# Minibinder replacements against a YidB family protein

The target is a YidB family protein from Pseudomonadota.

Target sequence: MGLFDGLAGQMIGKILEQQGGTVGRLFAVAQDLVQQNGGLAGLLKKFQEAGFDEQVTSWLGDGENLPITQEQVLATIGQGPIADLAEKFGLSSEEISSGLAQWLPEAVNHLSENGKLID

Starting binder: SRAKLNRNIKILIRRSRGLVRRLRRVPGMNPEVVDIFEQLVNMLASGFEAVKDKPTEEARQTAEEIKRILKLTIILLPIILPKN

This is the structural model for those sequences.
Amino acid sequence: MGLFDGLAGQMIGKILEQQGGTVGRLFAVAQDLVQQNGGLAGLLKKFQEAGFDEQVTSWLGDGENLPITQEQVLATIGQGPIADLAEKFGLSSEEISSGLAQWLPEAVNHLSENGKLID
Amino acid sequence: SRAKLNRNIKILIRRSRGLVRRLRRVPGMNPEVVDIFEQLVNMLASGFEAVKDKPTEEARQTAEEIKRILKLTIILLPIILPKN
């Protein structure tokens, strides 16, 4: 655990306190999901394998992000894992699938360069 | 390679600063939240400058830590935007 982890955690915690509990829980869900899948790249591979290659390609690119629905997120990640996250973080499965559907395209786009995720 | 790591950190810092500017323009956004984001990015940028040219494993590990935190910062932004 480095010096920056401690300070960053305190500052992120302050941000999340001002946003309300749902935002902080959704951030924790997103972080946990990314870690479970070996990073954002592994999570994107799941969406590609589920048939959403056009969406993933659009998020990595410089054009308009194609949307993904909460139903498509649920189908890709699975009802079981989403229910587990819901229980762990105190959200409904709908809040998680809807929040991830809104979060994922923008997160990928901001972490991509030249059609690829930034390593 | 250290050169690739440094290049990627520079890209992430630039992206984070761009996102801070976007966030500051959002109607109704709490300026304290934006100030905390900017302070975090500035702290990470200063830390990176302190280690980027040092060849030690400790410096490389610090740079990797900074990269990881920059990515977390960028991931947080879509969740805290007022619409979503």

All structures and binding outcomes here are computed predictions, not measurements.

## L40F/I66Y

Binder Leu40, in helix 2, lies against target Ala8, Met11 and Ile12, while Ile66, in helix 3, touches target Phe4. Making both aromatic is predicted to weaken binding greatly, so the starting design remains the running best.

Phe40 misses target Ile12, Tyr66 finds no lasting partner, and binder Ile36 loses target Met11 and Ile15. The rings may be too bulky for closely fitted helices, though neither can be blamed alone.

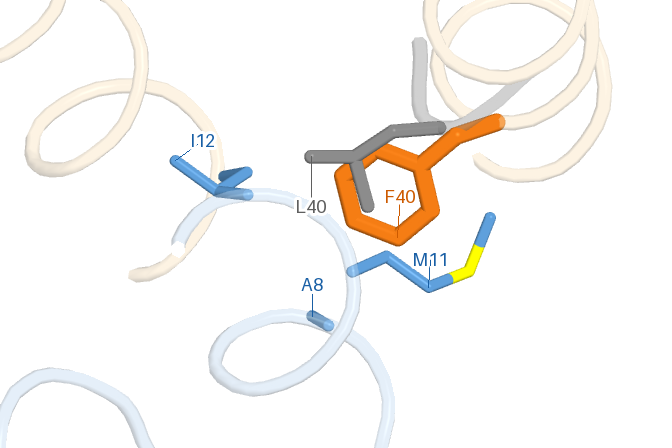
L40F, with the old side chain gray, the new one orange, and target Ala8, Met11 and Ile12 blue. The close-ups each come from a single predicted structure, whose polar contacts are dashed; a bond that most other predictions lack is treated as absent in the text.

## M43W/N84S

Binder Met43, in helix 2, meets target Phe4, Leu7 and Met11; the binder's terminal Asn84 has no stable contact. This candidate is predicted to bind worse and is dropped.

Trp43 gives up target Met11, and binder Ile66 leaves target Phe4. Since Ser84 stays free, the likelier cause is a rigid indole fitting less well than flexible methionine.

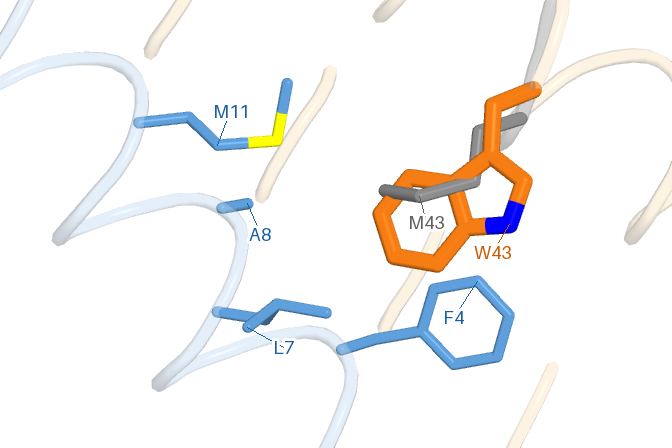
M43W beside target Phe4, Leu7, Ala8 and Met11.

## R15T/L40M

Binder Arg15, in helix 1, hydrogen-bonds to the backbone of target His110 and Ser112 and forms a salt bridge with Glu113. It is replaced along with Leu40, which covers target Ala8, Met11 and Ile12. Predicted affinity is lower, and the starting design stands.

Thr15 merely rests against target His110. Met40 keeps leucine's partners, but binder Phe37 loses target Ile15. Either the missing polar bonds or disturbed helix 2 packing could be responsible.

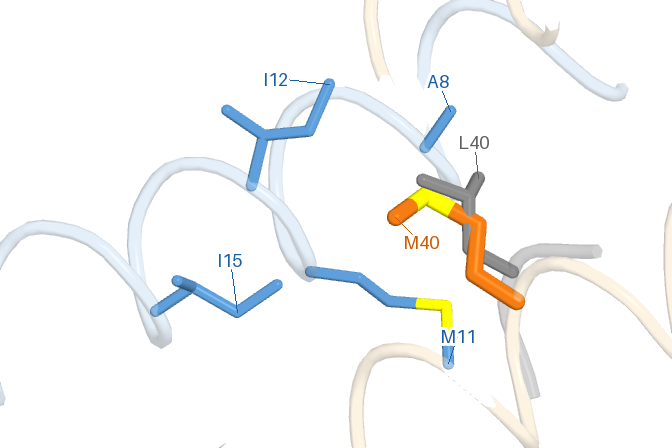
L40M among target Ala8, Met11, Ile12 and Ile15.

## E65S/L72Q

In helix 3, binder Glu65 bonds to the backbone of target Phe4 and Asp5, close to Asp5's negative charge, and Leu72 touches target Phe27 and Gln31. The pair is predicted to leave binding about the same and is not adopted.

Ser65 hydrogen-bonds to target Asp5, while Gln72 only grazes leucine's partners. Relief of charge repulsion may offset the lost packing.

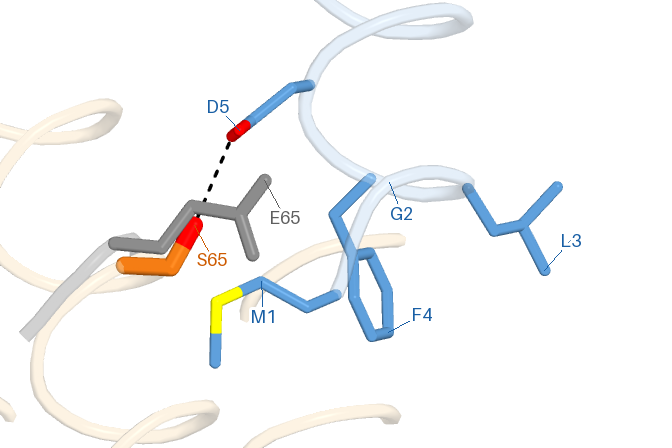
E65S beside target Met1 through Asp5.

## L19F/I79L

Binder Leu19, in helix 1, touches target His110; Ile79, in helix 3, sits among target Val23, Leu26, Phe27 and Trp103. These replacements are predicted to improve binding, and the candidate becomes the running best.

Phe19 stays on target His110, and Leu79 keeps all its partners except Val23. Binder Ile75 gains target Phe27, and binder Pro78 gains target His110. Helix 3 may settle better onto this hydrophobic patch, but the two contributions cannot be separated.

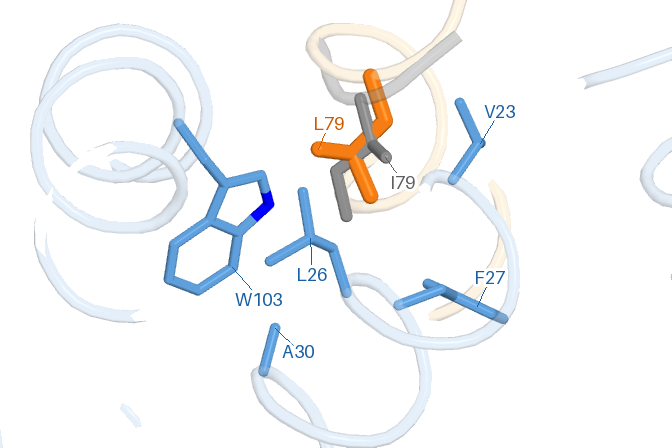
I79L among target Val23, Leu26, Phe27 and Trp103.

## V20I/P78V

Binder Val20, in helix 1, makes no lasting target contact, whereas Pro78, in helix 3, meets target Trp103, Glu106, Ala107 and His110. The candidate is predicted to bind better, and both replacements carry forward.

Ile20 remains off the interface. Val78 keeps proline's partners except His110, and binder Leu76 gains target Ile12. Valine supplies the backbone NH that proline lacks, so a more regular helix is a plausible reason; Ile20 might also help within the binder.

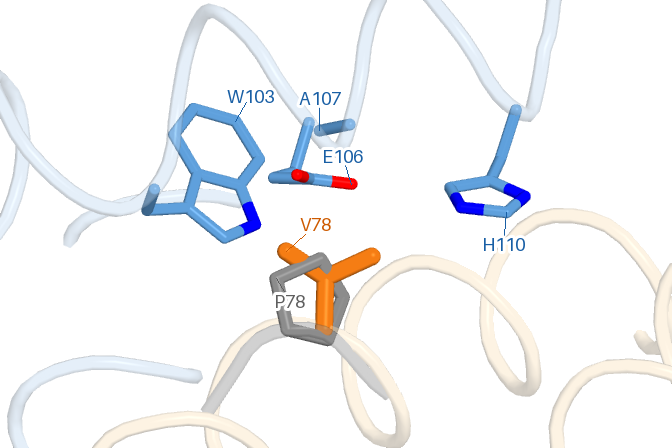
P78V beside target Trp103, Glu106, Ala107 and His110.

## V33A/L79K

Binder Val33, in helix 2, touches target Gln18, and Leu79 lies on target Leu26, Phe27 and Trp103. Predicted affinity is far lower with this pair, which is discarded.

Ala33 bonds to target Gln18 through its backbone. Lys79 retains only target Leu26, losing both aromatic partners. A charge in this hydrophobic patch is probably costly, although the smaller residue at 33 may contribute.

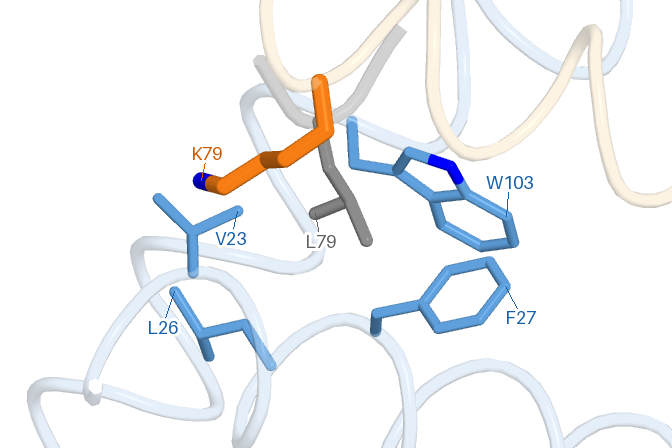
L79K among target Val23, Leu26, Phe27 and Trp103.

## R15K/K83Q

Binder Arg15 bonds to target His110, Ser112 and Glu113, while Lys83, at the end of helix 3, touches target Gln102. Predicted affinity is essentially unchanged, and the running best stays.

Lys15 preserves the salt bridge and the bond to target Ser112, and Gln83 still meets target Gln102. Lysine appears to cover much of arginine's role.

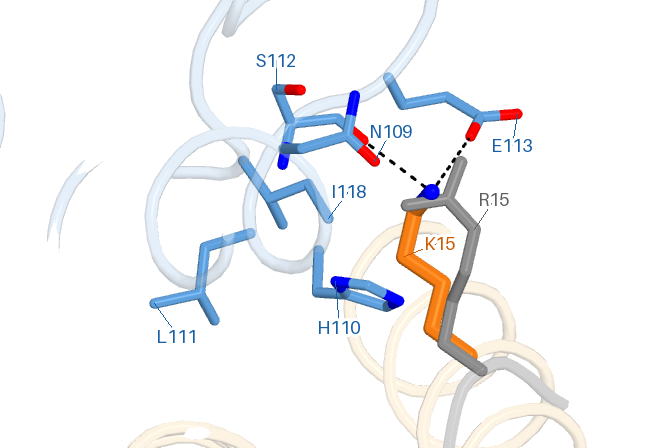
R15K near target His110, Ser112, Glu113 and Ile118.

## R15E/K83R

This candidate reverses the charge of binder Arg15, the partner of target Glu113, and conserves that of Lys83, beside target Gln102. It is predicted to be tolerated, without displacing the running best.

Glu15 hydrogen-bonds to target His110 but sits near the like-charged Glu113; Arg83 keeps lysine's contact. The salt bridge therefore seems dispensable, perhaps because water screens the charges.

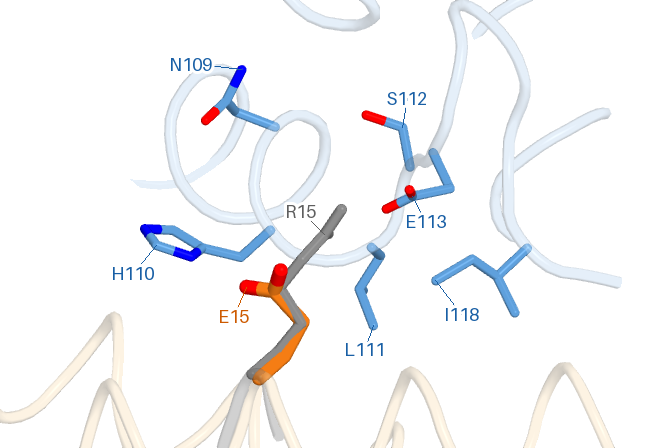
R15E near target His110, Ser112 and Glu113.

## I11V/E65D/I69P

Binder Ile11, in helix 1, touches target Glu113. In helix 3, Glu65 bonds to the target backbone from Leu3 to Asp5, and Ile69 meets target Phe4, Asp5 and Ala8. The candidate is predicted to bind about equally well and is not kept.

Val11 makes only glancing contact, Asp65 loses the backbone bonds, and Pro69 retains just target Ala8. New packing elsewhere, including binder Leu72 on target Phe27, may compensate.

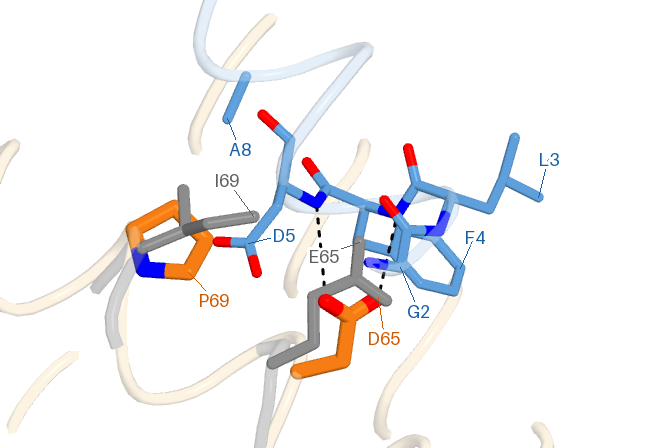
E65D/I69P beside target Gly2 through Asp5 and Ala8.

## Q39I/I66S/K71R

Binder Gln39, in helix 2, grazes target Met11, and Ile66 touches target Phe4. Binder Lys71, in helix 3, meets target Leu111 and bonds to the Ile118 backbone. Together the replacements are predicted to impair binding and are set aside.

Ile39 rests on target Met11 and Arg71 keeps lysine's contacts, but Ser66 leaves the target and binder Glu65 loses backbone bonds. Such bonds were lost earlier without predicted harm, so the cause is unclear.

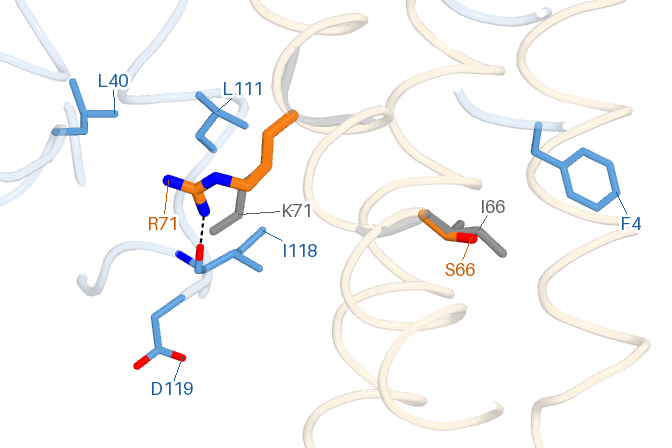
K71R/I66S with target Phe4, Leu111, Ile118 and Asp119.

## Q39D/I80M

Binder Gln39 scarcely reaches target Met11, and Ile80, in helix 3, lies against target Gln19. Predicted binding hardly changes, so the running best stands.

Asp39 remains peripheral and Met80 keeps the same partner, suggesting some latitude at both sites.

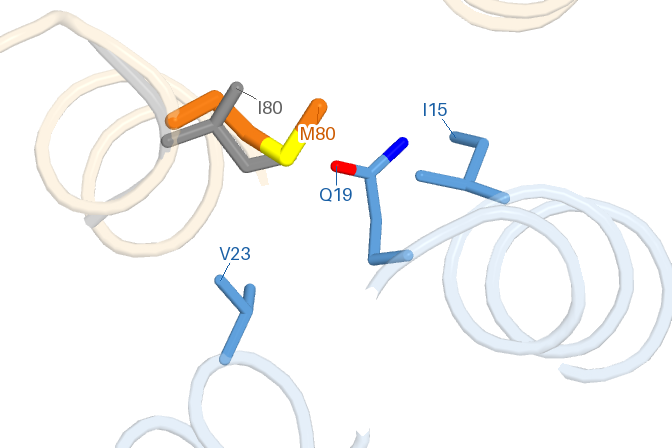
I80M near target Ile15, Gln19 and Val23.

## R15S/K83F

Serine replaces binder Arg15, which bonds to target His110, Ser112 and Glu113, and phenylalanine replaces Lys83, next to target Gln102. The pair is predicted to be neutral and is not carried forward.

Ser15 keeps only the bond to the target His110 backbone, while Phe83 moves onto target Thr22, Val23 and Leu26. Added hydrophobic contact may balance the lost bonds, or neither may matter much.

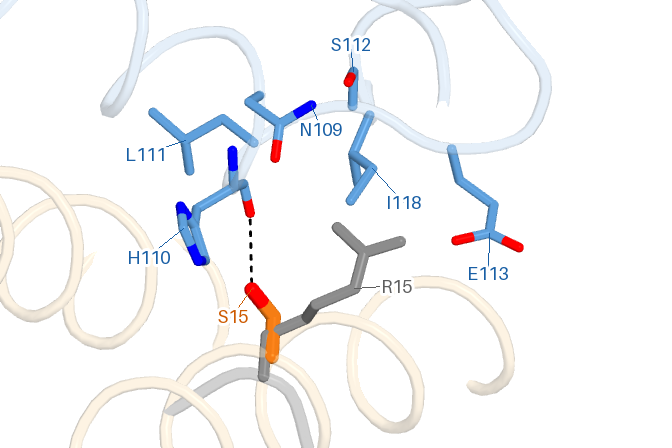
R15S near target His110, Ser112 and Glu113.

## R15H/K83Q

Binder Arg15, facing target His110, Ser112 and Glu113, becomes histidine, and Lys83, on target Gln102, becomes glutamine. Predicted affinity is similar, leaving the running best in place.

His15 hydrogen-bonds to target Glu113 and the His110 backbone, and Gln83 only brushes its partner. This part of the target seems to accept varied polar groups.

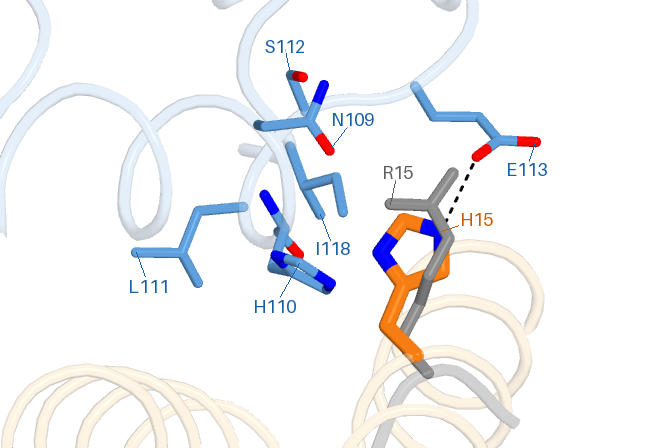
R15H near target His110, Ser112 and Glu113.

## L72K/I75M/P82A

Along binder helix 3, Leu72 now touches only target Gln31, Ile75 meets target Phe27 and Trp103, and Pro82 has no settled contact. The replacements are predicted to strengthen binding, and all three enter the running best.

Lys72 spans target Ile12, Phe27 and Gln31. Met75 keeps a backbone hydrogen bond to target Trp103 and trades Phe27 for Leu111, while Ala82 grazes target Gln102. Lysine's long stem may provide packing while its charged tip stays solvated. Methionine's reach and the removal of a helical proline could also help.

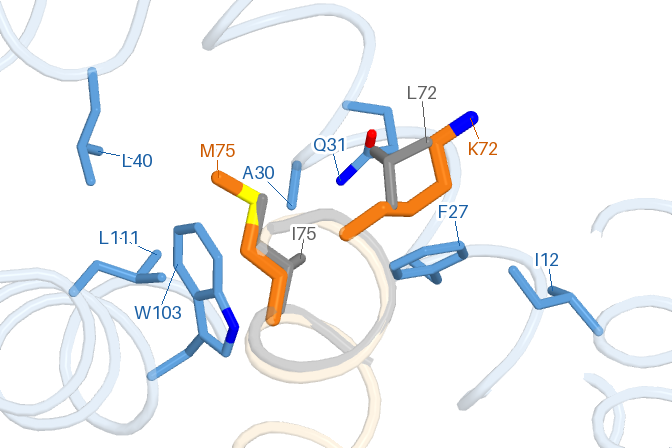
I75M/L72K among target Ile12, Phe27, Gln31, Trp103 and Leu111.

## F19N/I66G/A82V

Binder Phe19 rests on target His110, Ile66 on target Phe4, and Ala82 lightly on target Gln102. The candidate is predicted to bind about as well as the running best, which is retained.

Asn19 hydrogen-bonds to target His110, Gly66 nearly loses contact, and Val82 reaches target Gln102, Trp103 and Glu106. Gains and losses may cancel, but neither a ring at 19 nor a side chain at 66 looks essential.

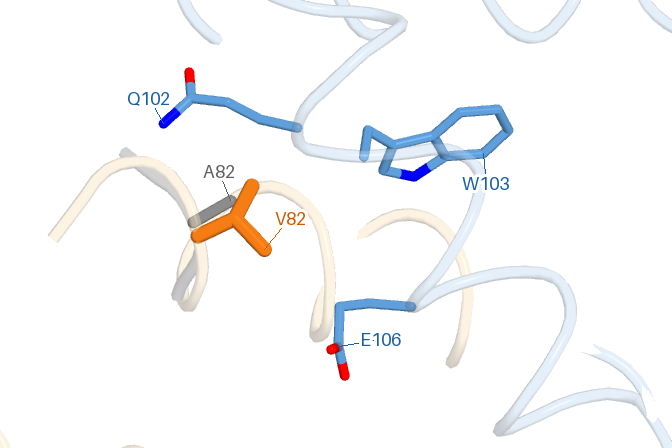
A82V beside target Gln102, Trp103 and Glu106.

## R22H/V33E/L44F

Binder Arg22, in helix 1, skims target His110. In helix 2, Val33 touches target Gln18 and Leu44 touches target Phe4. This set is predicted to be damaging and is dropped.

His22 loses contact, Glu33 adds a hydrogen bond to target Gln19, and Phe44 adds target Ala8. Binder Glu65 loses part of its hold on the target's N-terminus, which might reflect crowding by Phe44, but the contacts do not identify a cause.

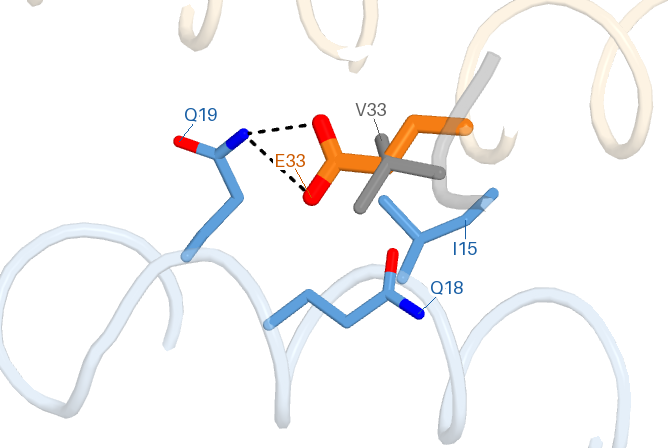
V33E near target Ile15, Gln18 and Gln19.

## I69M/K72M

Binder Ile69 meets target Phe4, Asp5 and Ala8, and Lys72 meets target Ile12, Phe27 and Gln31. Methionine at both sites is predicted to weaken binding, so neither is kept.

Met69 holds only target Ala8, and Met72 only target Phe27. Because a similar loss with Pro69 was predicted to be tolerated, position 72 is the likelier cause, although binder Leu44 also leaves target Phe4.

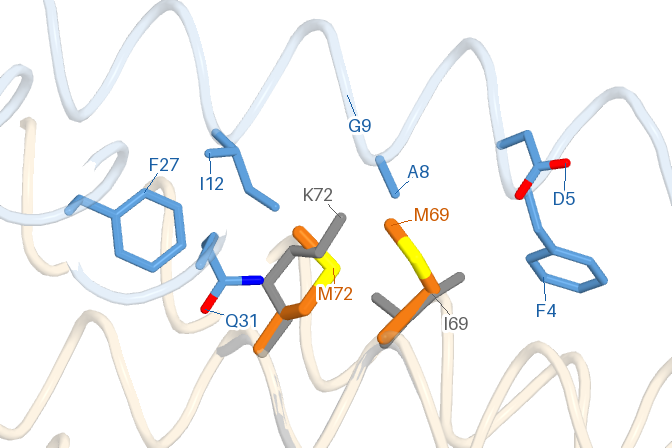
I69M/K72M with target Phe4, Asp5, Ala8, Ile12, Phe27 and Gln31.

## R15Q/K72F

Glutamine replaces binder Arg15, bonded to target His110, Ser112 and Glu113, and phenylalanine replaces Lys72, stretched across target Ile12, Phe27 and Gln31. The candidate is predicted to bind worse, and the running best is unchanged.

Gln15 hardly engages its neighbours, and Phe72 touches only target Gln31. Position 15 accepts several polar residues, so the loss more plausibly comes from a rigid ring failing to match lysine's reach.

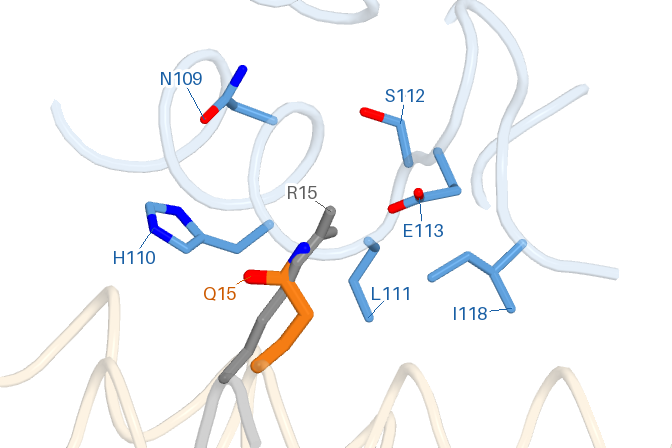
R15Q near target His110, Ser112 and Glu113.

## The best design and what the target favors

The overall best design carries L19F/V20I/L72K/I75M/P78V/I79L/P82A. It is predicted to bind far better than the starting design, and its interface is modelled with confidence.

Final binder: SRAKLNRNIKILIRRSRGFIRRLRRVPGMNPEVVDIFEQLVNMLASGFEAVKDKPTEEARQTAEEIKRILKKTIMLLVLILAKN

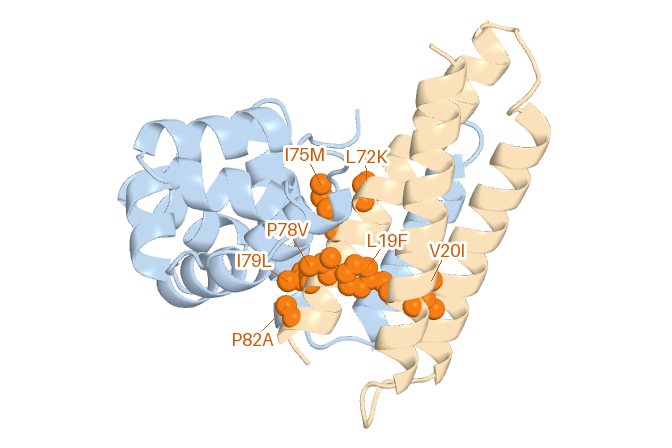
The final complex, with the target pale blue, the binder pale orange and the side chains that differ from the start as orange spheres.

The predictions favor a binder whose helix 3 fits closely around target Phe27 and Trp103. That means medium-sized hydrophobic side chains at binder Met75, Leu76, Val78 and Leu79, long and flexible lysine at 72, and probably no proline at 78 or 82. The replacements came in groups, so their individual roles are inferred.

On helix 2, binder Ile36, Leu40, Met43 and Leu44 cover the target's hydrophobic face from Phe4 to Ile15, and the predictions favor keeping these nonaromatic residues. Binder Lys4, Asn8, Lys67 and Lys71 supply polar bonds to target Ile118 and Asp119, though their importance is largely untested. Binder position 15 accepts several polar side chains, and 65 and 83 are also permissive.

The replacements to avoid are those implicated in lower predicted affinity: aromatic rings at binder positions 40, 43 and 44, methionine or phenylalanine in place of Lys72, alanine or glutamate in place of Val33, and especially lysine in the hydrophobic site at 79.